The target was a cupin type-2 domain-containing protein from Alphaproteobacteria.

Target sequence: MIKHFPEVQADPGVTRQVLSDSPDLMVVAFRFQAEGAEGKLHKHPHVQSTYVESGHFVFSVDGKSFEVSPGESFVIPSNAVHGCKCLEPGILIDTFAPRRDDFLMSNP

Starting nanobody sequence: EVKLVESGGGLVQPGGSLRLSCAASGSNFSLIGFGWYRQTPGKQRDLVADISRGGVTFYGDSVKGRFTISRDNTKNTVYLQMNSLKPEDTAVYYCYGREKNRPKYWGQGTQVTVSS

Backbone model:
Amino acid sequence: MIKHFPEVQADPGVTRQVLSDSPDLMVVAFRFQAEGAEGKLHKHPHVQSTYVESGHFVFSVDGKSFEVSPGESFVIPSNAVHGCKCLEPGILIDTFAPRRDDFLMSNP
Amino acid sequence: EVKLVESGGGLVQPGGSLRLSCAASGSNFSLIGFGWYRQTPGKQRDLVADISRGGVTFYGDSVKGRFTISRDNTKNTVYLQMNSLKPEDTAVYYCYGREKNRPKYWGQGTQVTVSS
């Protein structure tokens, strides 16, 4: 069964939308609308896999930087400090394990 | 299609400066993004810098604050200004251009050697 979640403002120029969830994992779309939009540096205990659906981005993960292109994917370990910058607008599909409960705040 | 030719490499003392140029020919320079990688013998390549078609820049952590990428759309040229050079910056530097959101066009590389 398909659940429909709202698209929510995240960082400036970036929205997020939960696509699916269970207690064990969550898939989220992050849509970057303009060159220069950033996912701010942060960390969380959830392991994250990021898949580039479209666009072009550069990531920093624990101080190491790399570019990513559509079709590429990588893992961000638990509690690794990470962020990104959009160089060409597009969409990142992030999978978190376990679920990001903080993304369900508006769920009654 | 795009052809890229790097120039400006050479030997320089620690603390010195170099400016690399990447001359692009063949089409839509203003519509594509560019960047620089470097390859050190025996090590994995490093992303040095990237500049979007609209001029948004990115720098690898090891060069941030010392290197500046820029582009001149009237000269179809991308530049990498390298200041405060260190021996660890010694590498072959490759210019690249993106197509369909991914690096596709590559130069032949230019050697930068930082040695006292």

Every structure and outcome below was computed, and none was confirmed by experiment.

Round 1. Relative to the starting design, N101Y greatly weakened the predicted association with the target. In the binder's CDR3, Asn101 had rested against target Gly55 and Pro70 and hydrogen bonded with His56, Ser69 and Glu88. The variant could not be placed reliably, suggesting that the starting pose had little room for a large ring there. The starting design remained the incumbent.

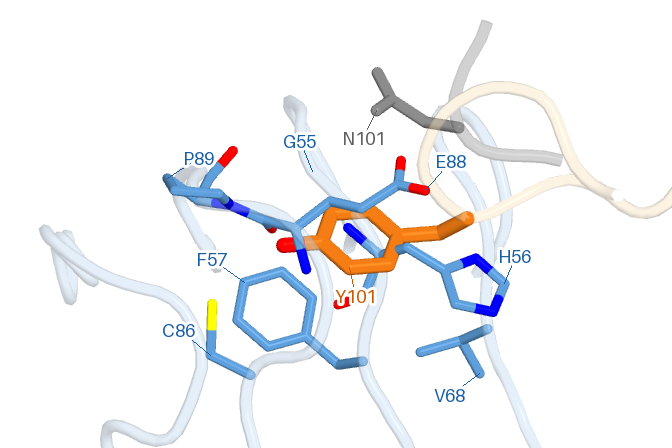
N101Y laid onto the earlier pose near target Gly55, His56 and Glu88, with the old side chain gray, the new one orange and target residues blue. Here and below, any dashes link polar atoms that lie close in one sampled model; the text counts only contacts that most of the models share.

Round 2. With I32Y+F58W+K104R, predicted binding improved. Binder Trp58 kept the phenylalanine's packing against target Val58 and Ser65 and also reached Lys85. Where Lys104 had made no lasting contact, Arg104 formed salt bridges with target Glu67 and Glu72 and a hydrogen bond to the Glu67 backbone. Binder position 32 stayed disengaged. The pose shifted: CDR2 lost its hydrogen bonds to target Glu35, and binder Arg53 moved its salt bridge from Glu35 to Glu88. The wider ring and the arginine were both plausible contributors, though neither was tested alone. All three substitutions were carried forward.

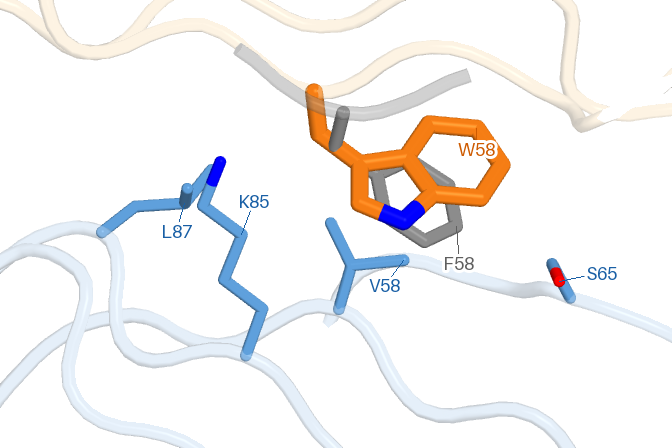
F58W beside target Val58, Ser65, Lys85 and Leu87.

Round 3. For S52D+R53S+R104S, the predicted outcome was a large loss of affinity. No dependable pose emerged. The substitutions removed the arginines paired with target Glu88, Glu67 and Glu72, and put a carboxylate where binder Ser52 had touched target Leu87 and Glu88. A poorer charge match with this acidic surface was the likely cause, and the set was dropped.

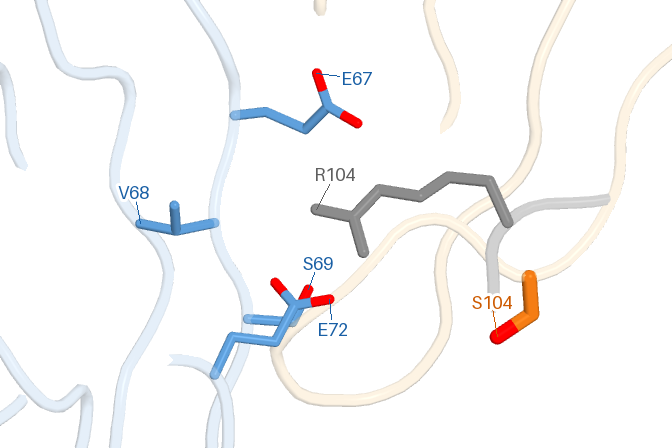
R104S laid onto the earlier pose near target Glu67, Ser69 and Glu72.

Round 4. Introducing R98E into the binder sharply decreased its predicted affinity. Binder Arg98 had lain against target His56 and hydrogen bonded to it, whereas the variant had no well-defined placement. With target Glu67 and Glu72 nearby, reversing the charge probably added repulsion. The incumbent stood.

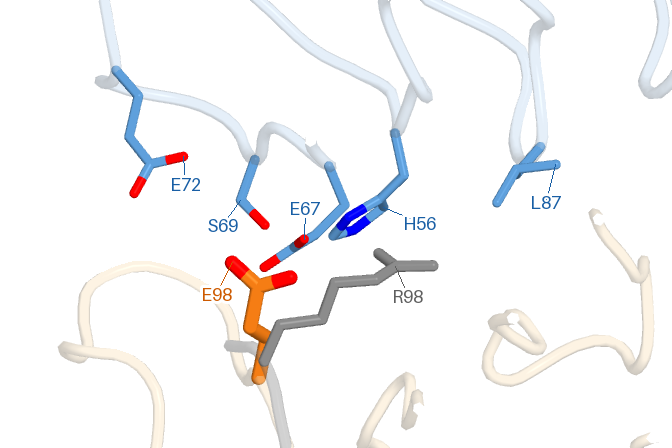
R98E laid onto the earlier pose among target His56, Glu67 and Glu72.

Round 5. Carrying S52N+V56A+Y96H, the binder was severely impaired in modelled binding relative to the incumbent. Its Ser52 had contacted target Leu87 and Glu88, its Val56 target Glu35 and Leu87, and its Tyr96 target Glu67. Disturbed packing around Leu87 was one possible cause, but the new complex was too uncertain to single out any substitution. None was kept.

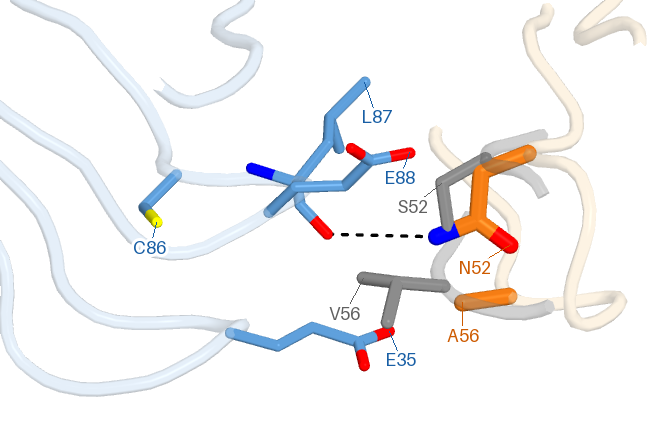
S52N+V56A with target Glu35, Leu87 and Glu88.

Round 6. Note on R104H: it weakened predicted affinity. Binder His104 still touched and hydrogen bonded to target Glu67, but the salt bridges to Glu67 and Glu72 disappeared, as did the packing of binder Arg53 against target Glu88. A shorter, mostly neutral side chain appeared to be a poor replacement beside these carboxylates, and Arg104 stayed.

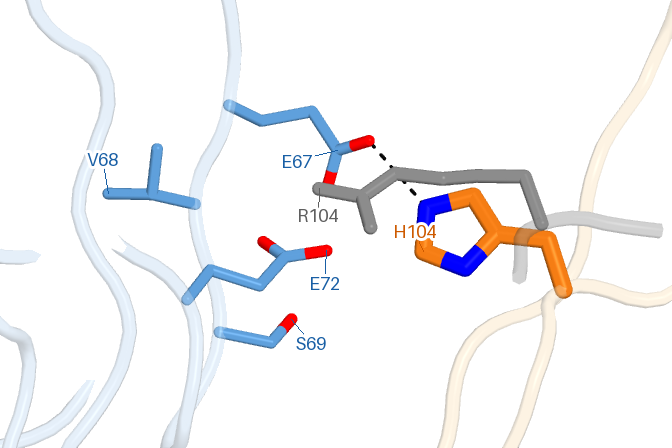
R104H beside target Glu67, Ser69 and Glu72.

Round 7. Relative to the incumbent, E99Y weakened the computed association. Binder Glu99 had no regular partner, and the tyrosine only grazed target His56. Elsewhere, new hydrogen bonds formed, while binder Ser52 and Arg53 lost their packing against target Leu87 and Glu88, respectively. These mixed changes did not clearly explain the loss. The substitution was set aside.

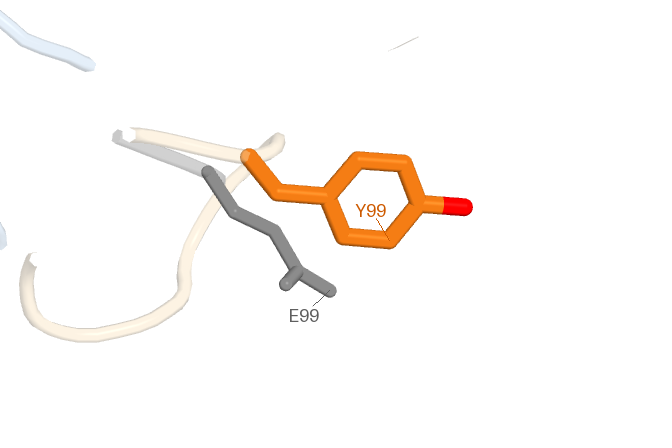
E99Y with the old binder laid onto the new pose and no target residue near enough to draw.

Round 8. In the case of V56S+W58F+N101G, predicted binding suffered badly. Binder Ser56 lost the valine's contact with target Leu87 and scarcely reached Glu35, while binder Phe58 no longer extended to target Lys85. Binder Gly101, like the asparagine, only brushed target Pro70. The pose shifted. Reduced nonpolar contact in CDR2 and a looser CDR3 could each have contributed, and the incumbent was retained.

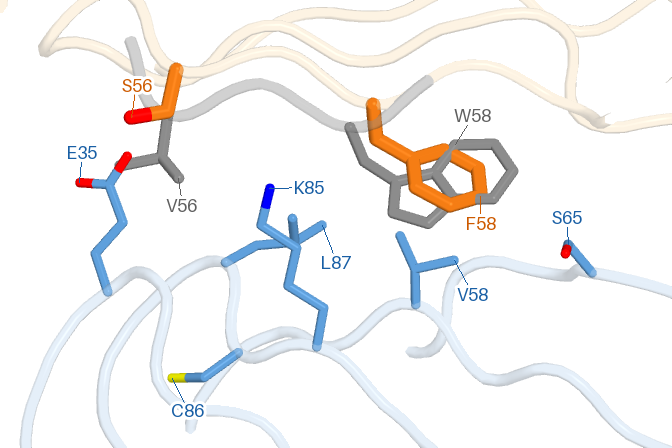
W58F+V56S with target Glu35, Val58, Ser65, Lys85 and Leu87.

Round 9. For Y96F, the prediction was a loss of affinity. Either ring at binder position 96 lay against target Glu67, but without the hydroxyl, binder Arg104 stopped packing against that glutamate. The hydroxyl may have helped organize this polar patch, although it showed no hydrogen bond to the target. Tyr96 was kept.

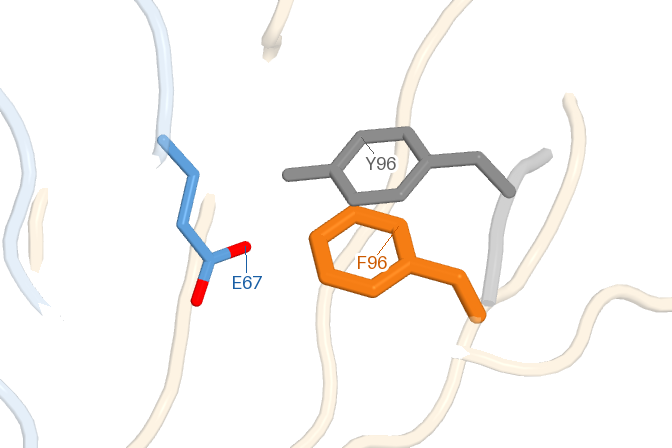
Y96F next to target Glu67.

Round 10. Introducing V56P+Y96E+R104G greatly decreased the expected affinity. No reliable complex was obtained. The set removed the salt bridges of binder Arg104, put an acid where binder Tyr96 had met target Glu67, and replaced the valine beside target Leu87 with a backbone-restricting proline. Charge mismatch probably played a part, though the effects could not be separated. The set was discarded.

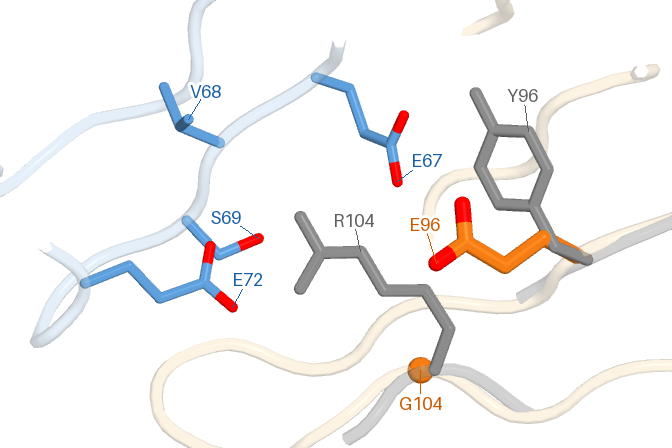
R104G+Y96E laid onto the earlier pose near target Glu67, Ser69 and Glu72.

Round 11. Carrying G33P, the binder improved on the incumbent in predicted binding. Gly33 in CDR1 had made no persistent contact, whereas proline settled against target His56. Binder Asp50 also gained packing and a hydrogen bond with that histidine, while binder Arg98 left it and formed a salt bridge with target Glu67. The proline ring seemed to add contact surface and redirect its neighbours, and it may have stiffened the loop. This variant became the incumbent.

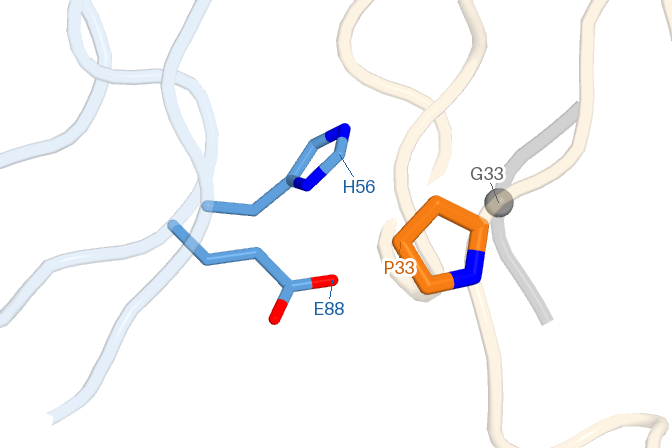
G33P beside target His56 and Glu88.

Round 12. Note on D50K+S52Y+N101I: the set greatly weakened computed affinity. The binder's placement became uncertain. Its Asp50 had been close to the like-charged target Glu67, so lysine might have seemed a better match, but the aspartate also hydrogen bonded to target His56. Tyrosine may have crowded target Leu87 and Glu88, while binder Asn101 had only skimmed target Pro70 and Gly71. The cause remained unresolved, and nothing was carried forward.

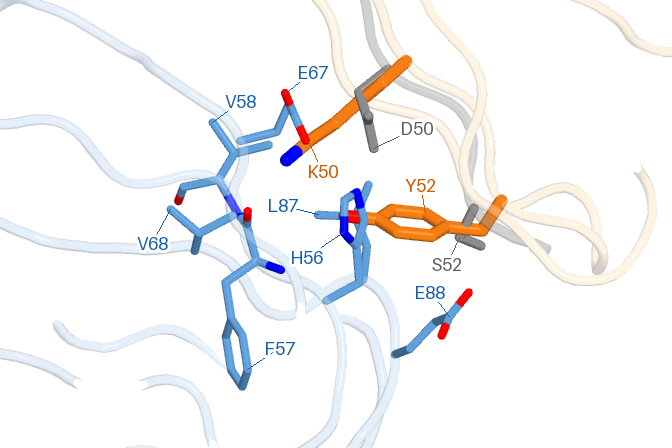
S52Y+D50K laid onto the earlier pose among target His56, Glu67, Leu87 and Glu88.

Round 13. Relative to the incumbent, N101Y strengthened the predicted association. Where the asparagine had made glancing contact, binder Tyr101 packed against target Pro70 and Gly71 and formed a backbone-to-backbone hydrogen bond with Pro70. The same substitution had been very costly in round 1. Since then, the pose had shifted and Asn101 had lost its hydrogen bonds, so a ring presumably now had room and little to disrupt. Tyr101 joined the incumbent.

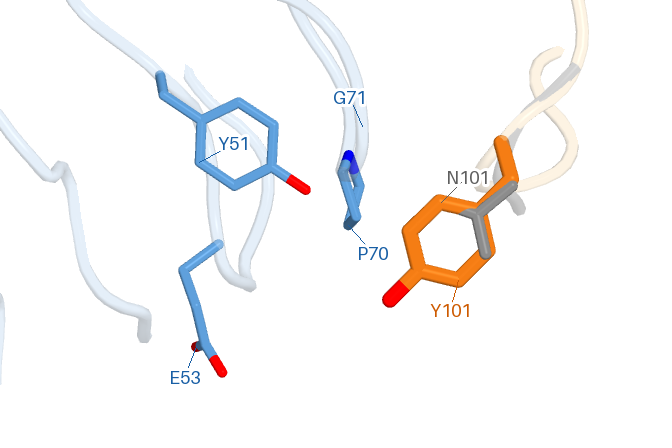
N101Y with target Tyr51, Glu53, Pro70 and Gly71.

Round 14. With Y101A, modelled binding suffered heavily. The variant had no trustworthy pose. A methyl group probably could not replace the ring against target Pro70 and Gly71, and the backbone hydrogen bond may have depended on that packing. The tyrosine stayed.

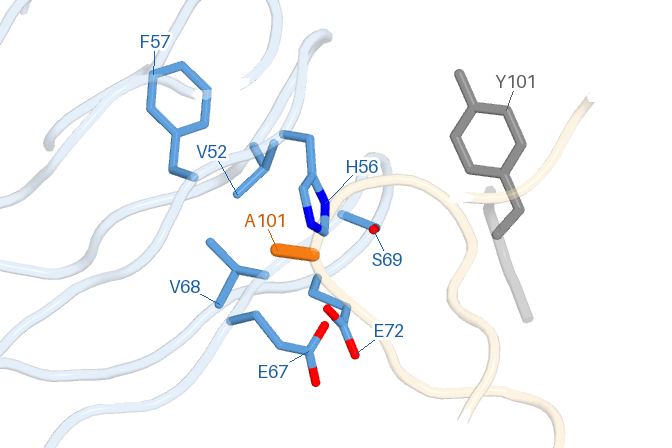
Y101A laid onto the earlier pose near target His56, Glu67, Ser69 and Glu72.

Round 15. For R98K, the predicted outcome was essentially no change in affinity. Binder Arg98 had formed salt bridges with target Glu67 and Glu72, whereas lysine simply lay against Ser69 and Glu72. Binder Arg104 picked up a salt bridge to target Glu72, which, along with the conserved positive charge, may have compensated. The incumbent kept Arg98.

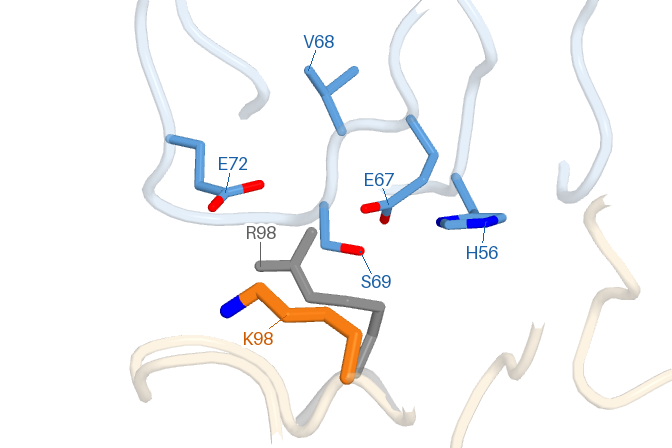
R98K among target His56, Glu67, Ser69 and Glu72.

Round 16. Introducing T57E+Y96F+Y101G steeply decreased predicted affinity. Binder Glu57 preserved the backbone hydrogen bond to target Lys85, but binder Phe96 lost touch with target Glu67. Binder Gly101 exchanged the contacts at target Pro70 and Gly71 for backbone hydrogen bonds to Ser69 and Glu88. As the pose shifted, target His56 lost its packing with binder Pro33 and its hydrogen bond to binder Asp50. The new contacts apparently did not repay these losses, and the set was dropped.

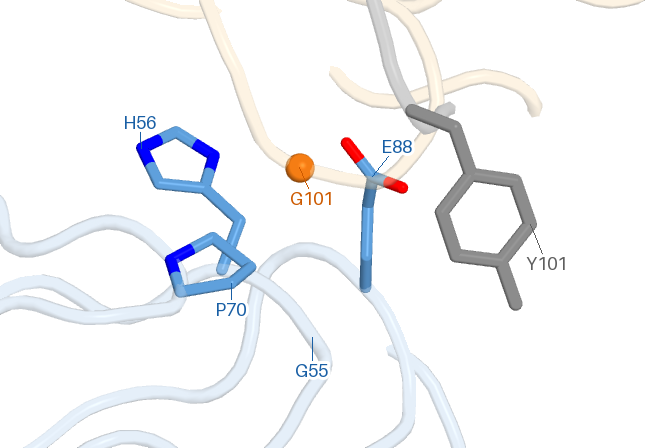
Y101G near target Gly55, His56, Pro70 and Glu88, with the old binder laid onto the new pose.

Round 17. Carrying Y101G alone, the binder was greatly impaired in computed binding. It could not be positioned with any certainty. Glycine removed the ring from target Pro70 and Gly71 and probably loosened CDR3, so this substitution might have explained much of the previous round's loss. The incumbent was unchanged.

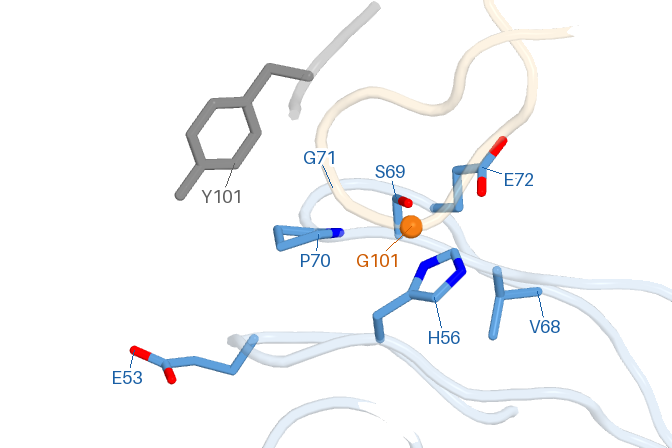
Y101G laid onto the earlier pose near target Ser69, Pro70 and Gly71.

Round 18. Note on R104Q: it severely weakened predicted affinity. Binder Arg104 had held target Glu67 through packing, a salt bridge and a hydrogen bond to its backbone. Glutamine made no lasting contact, and the binder adopted a different pose. As with histidine, hydrogen bonding capacity without a full positive charge seemed insufficient. Arg104 was retained.

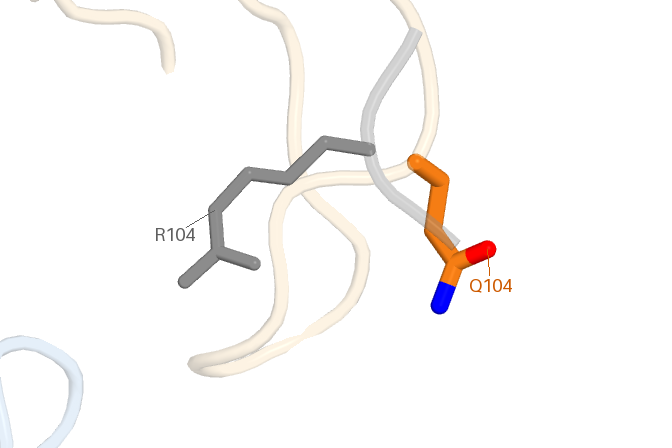
R104Q with the old binder laid onto the new pose and no target residue within drawing range.

Round 19. Relative to the incumbent, K100P did not appreciably alter the predicted association. Proline rested against target Pro70 as the lysine had, suggesting that this contact needed no charge. Binder Arg104 gained a salt bridge to target Glu72, while binder Asp50 lost contact with target Val58. The substitution was not adopted.

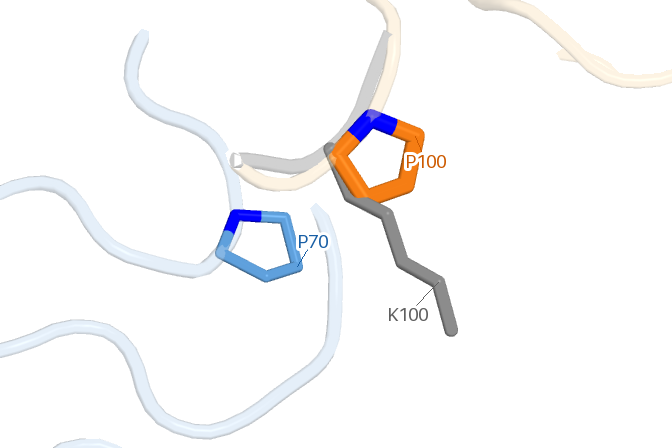
K100P next to target Pro70.

The best design overall was the incumbent from round 13, carrying I32Y+G33P+F58W+N101Y+K104R. It was predicted to bind far better than the starting nanobody, with a confidently modelled interface.

Final sequence: EVKLVESGGGLVQPGGSLRLSCAASGSNFSLYPFGWYRQTPGKQRDLVADISRGGVTWYGDSVKGRFTISRDNTKNTVYLQMNSLKPEDTAVYYCYGREKYRPRYWGQGTQVTVSS

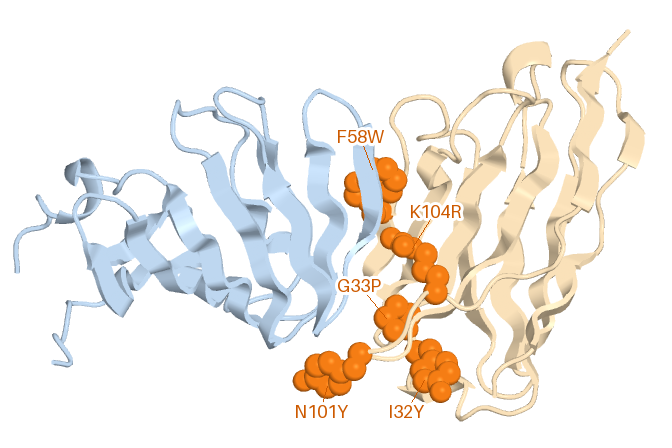
The whole final complex, with the target pale blue, the binder pale orange and side chains that differ from the start as orange spheres.

The predictions favored a binder that met the target's acidic strand residues with positive charge. That meant arginine at binder position 104 against target Glu67, supported by binder Tyr96 with its hydroxyl, and arginine or lysine at binder position 98 near target Glu72. Binder Arg53 paired with target Glu88, though it was never tested alone.

Around these charges, the predictions favored ring packing: binder Pro33 on target His56 and, once the pose allowed it, binder Tyr101 on target Pro70 and Gly71. Binder Asp50, the small Ser52, the nonpolar Val56 and the broad Trp58 surrounded target Leu87, with the tryptophan also covering target Val58, Ser65 and Lys85, although evidence for these positions came only from combined substitutions. The binder's framework residues Tyr37, Gln44, Asp46 and Leu47 lined target Lys64 to Glu67 and were never varied.

The changes to avoid in the binder, by these predictions, were a neutral residue at 104, an acid at 98, phenylalanine at 96, tyrosine at 99, and trimming Tyr101 to alanine or glycine.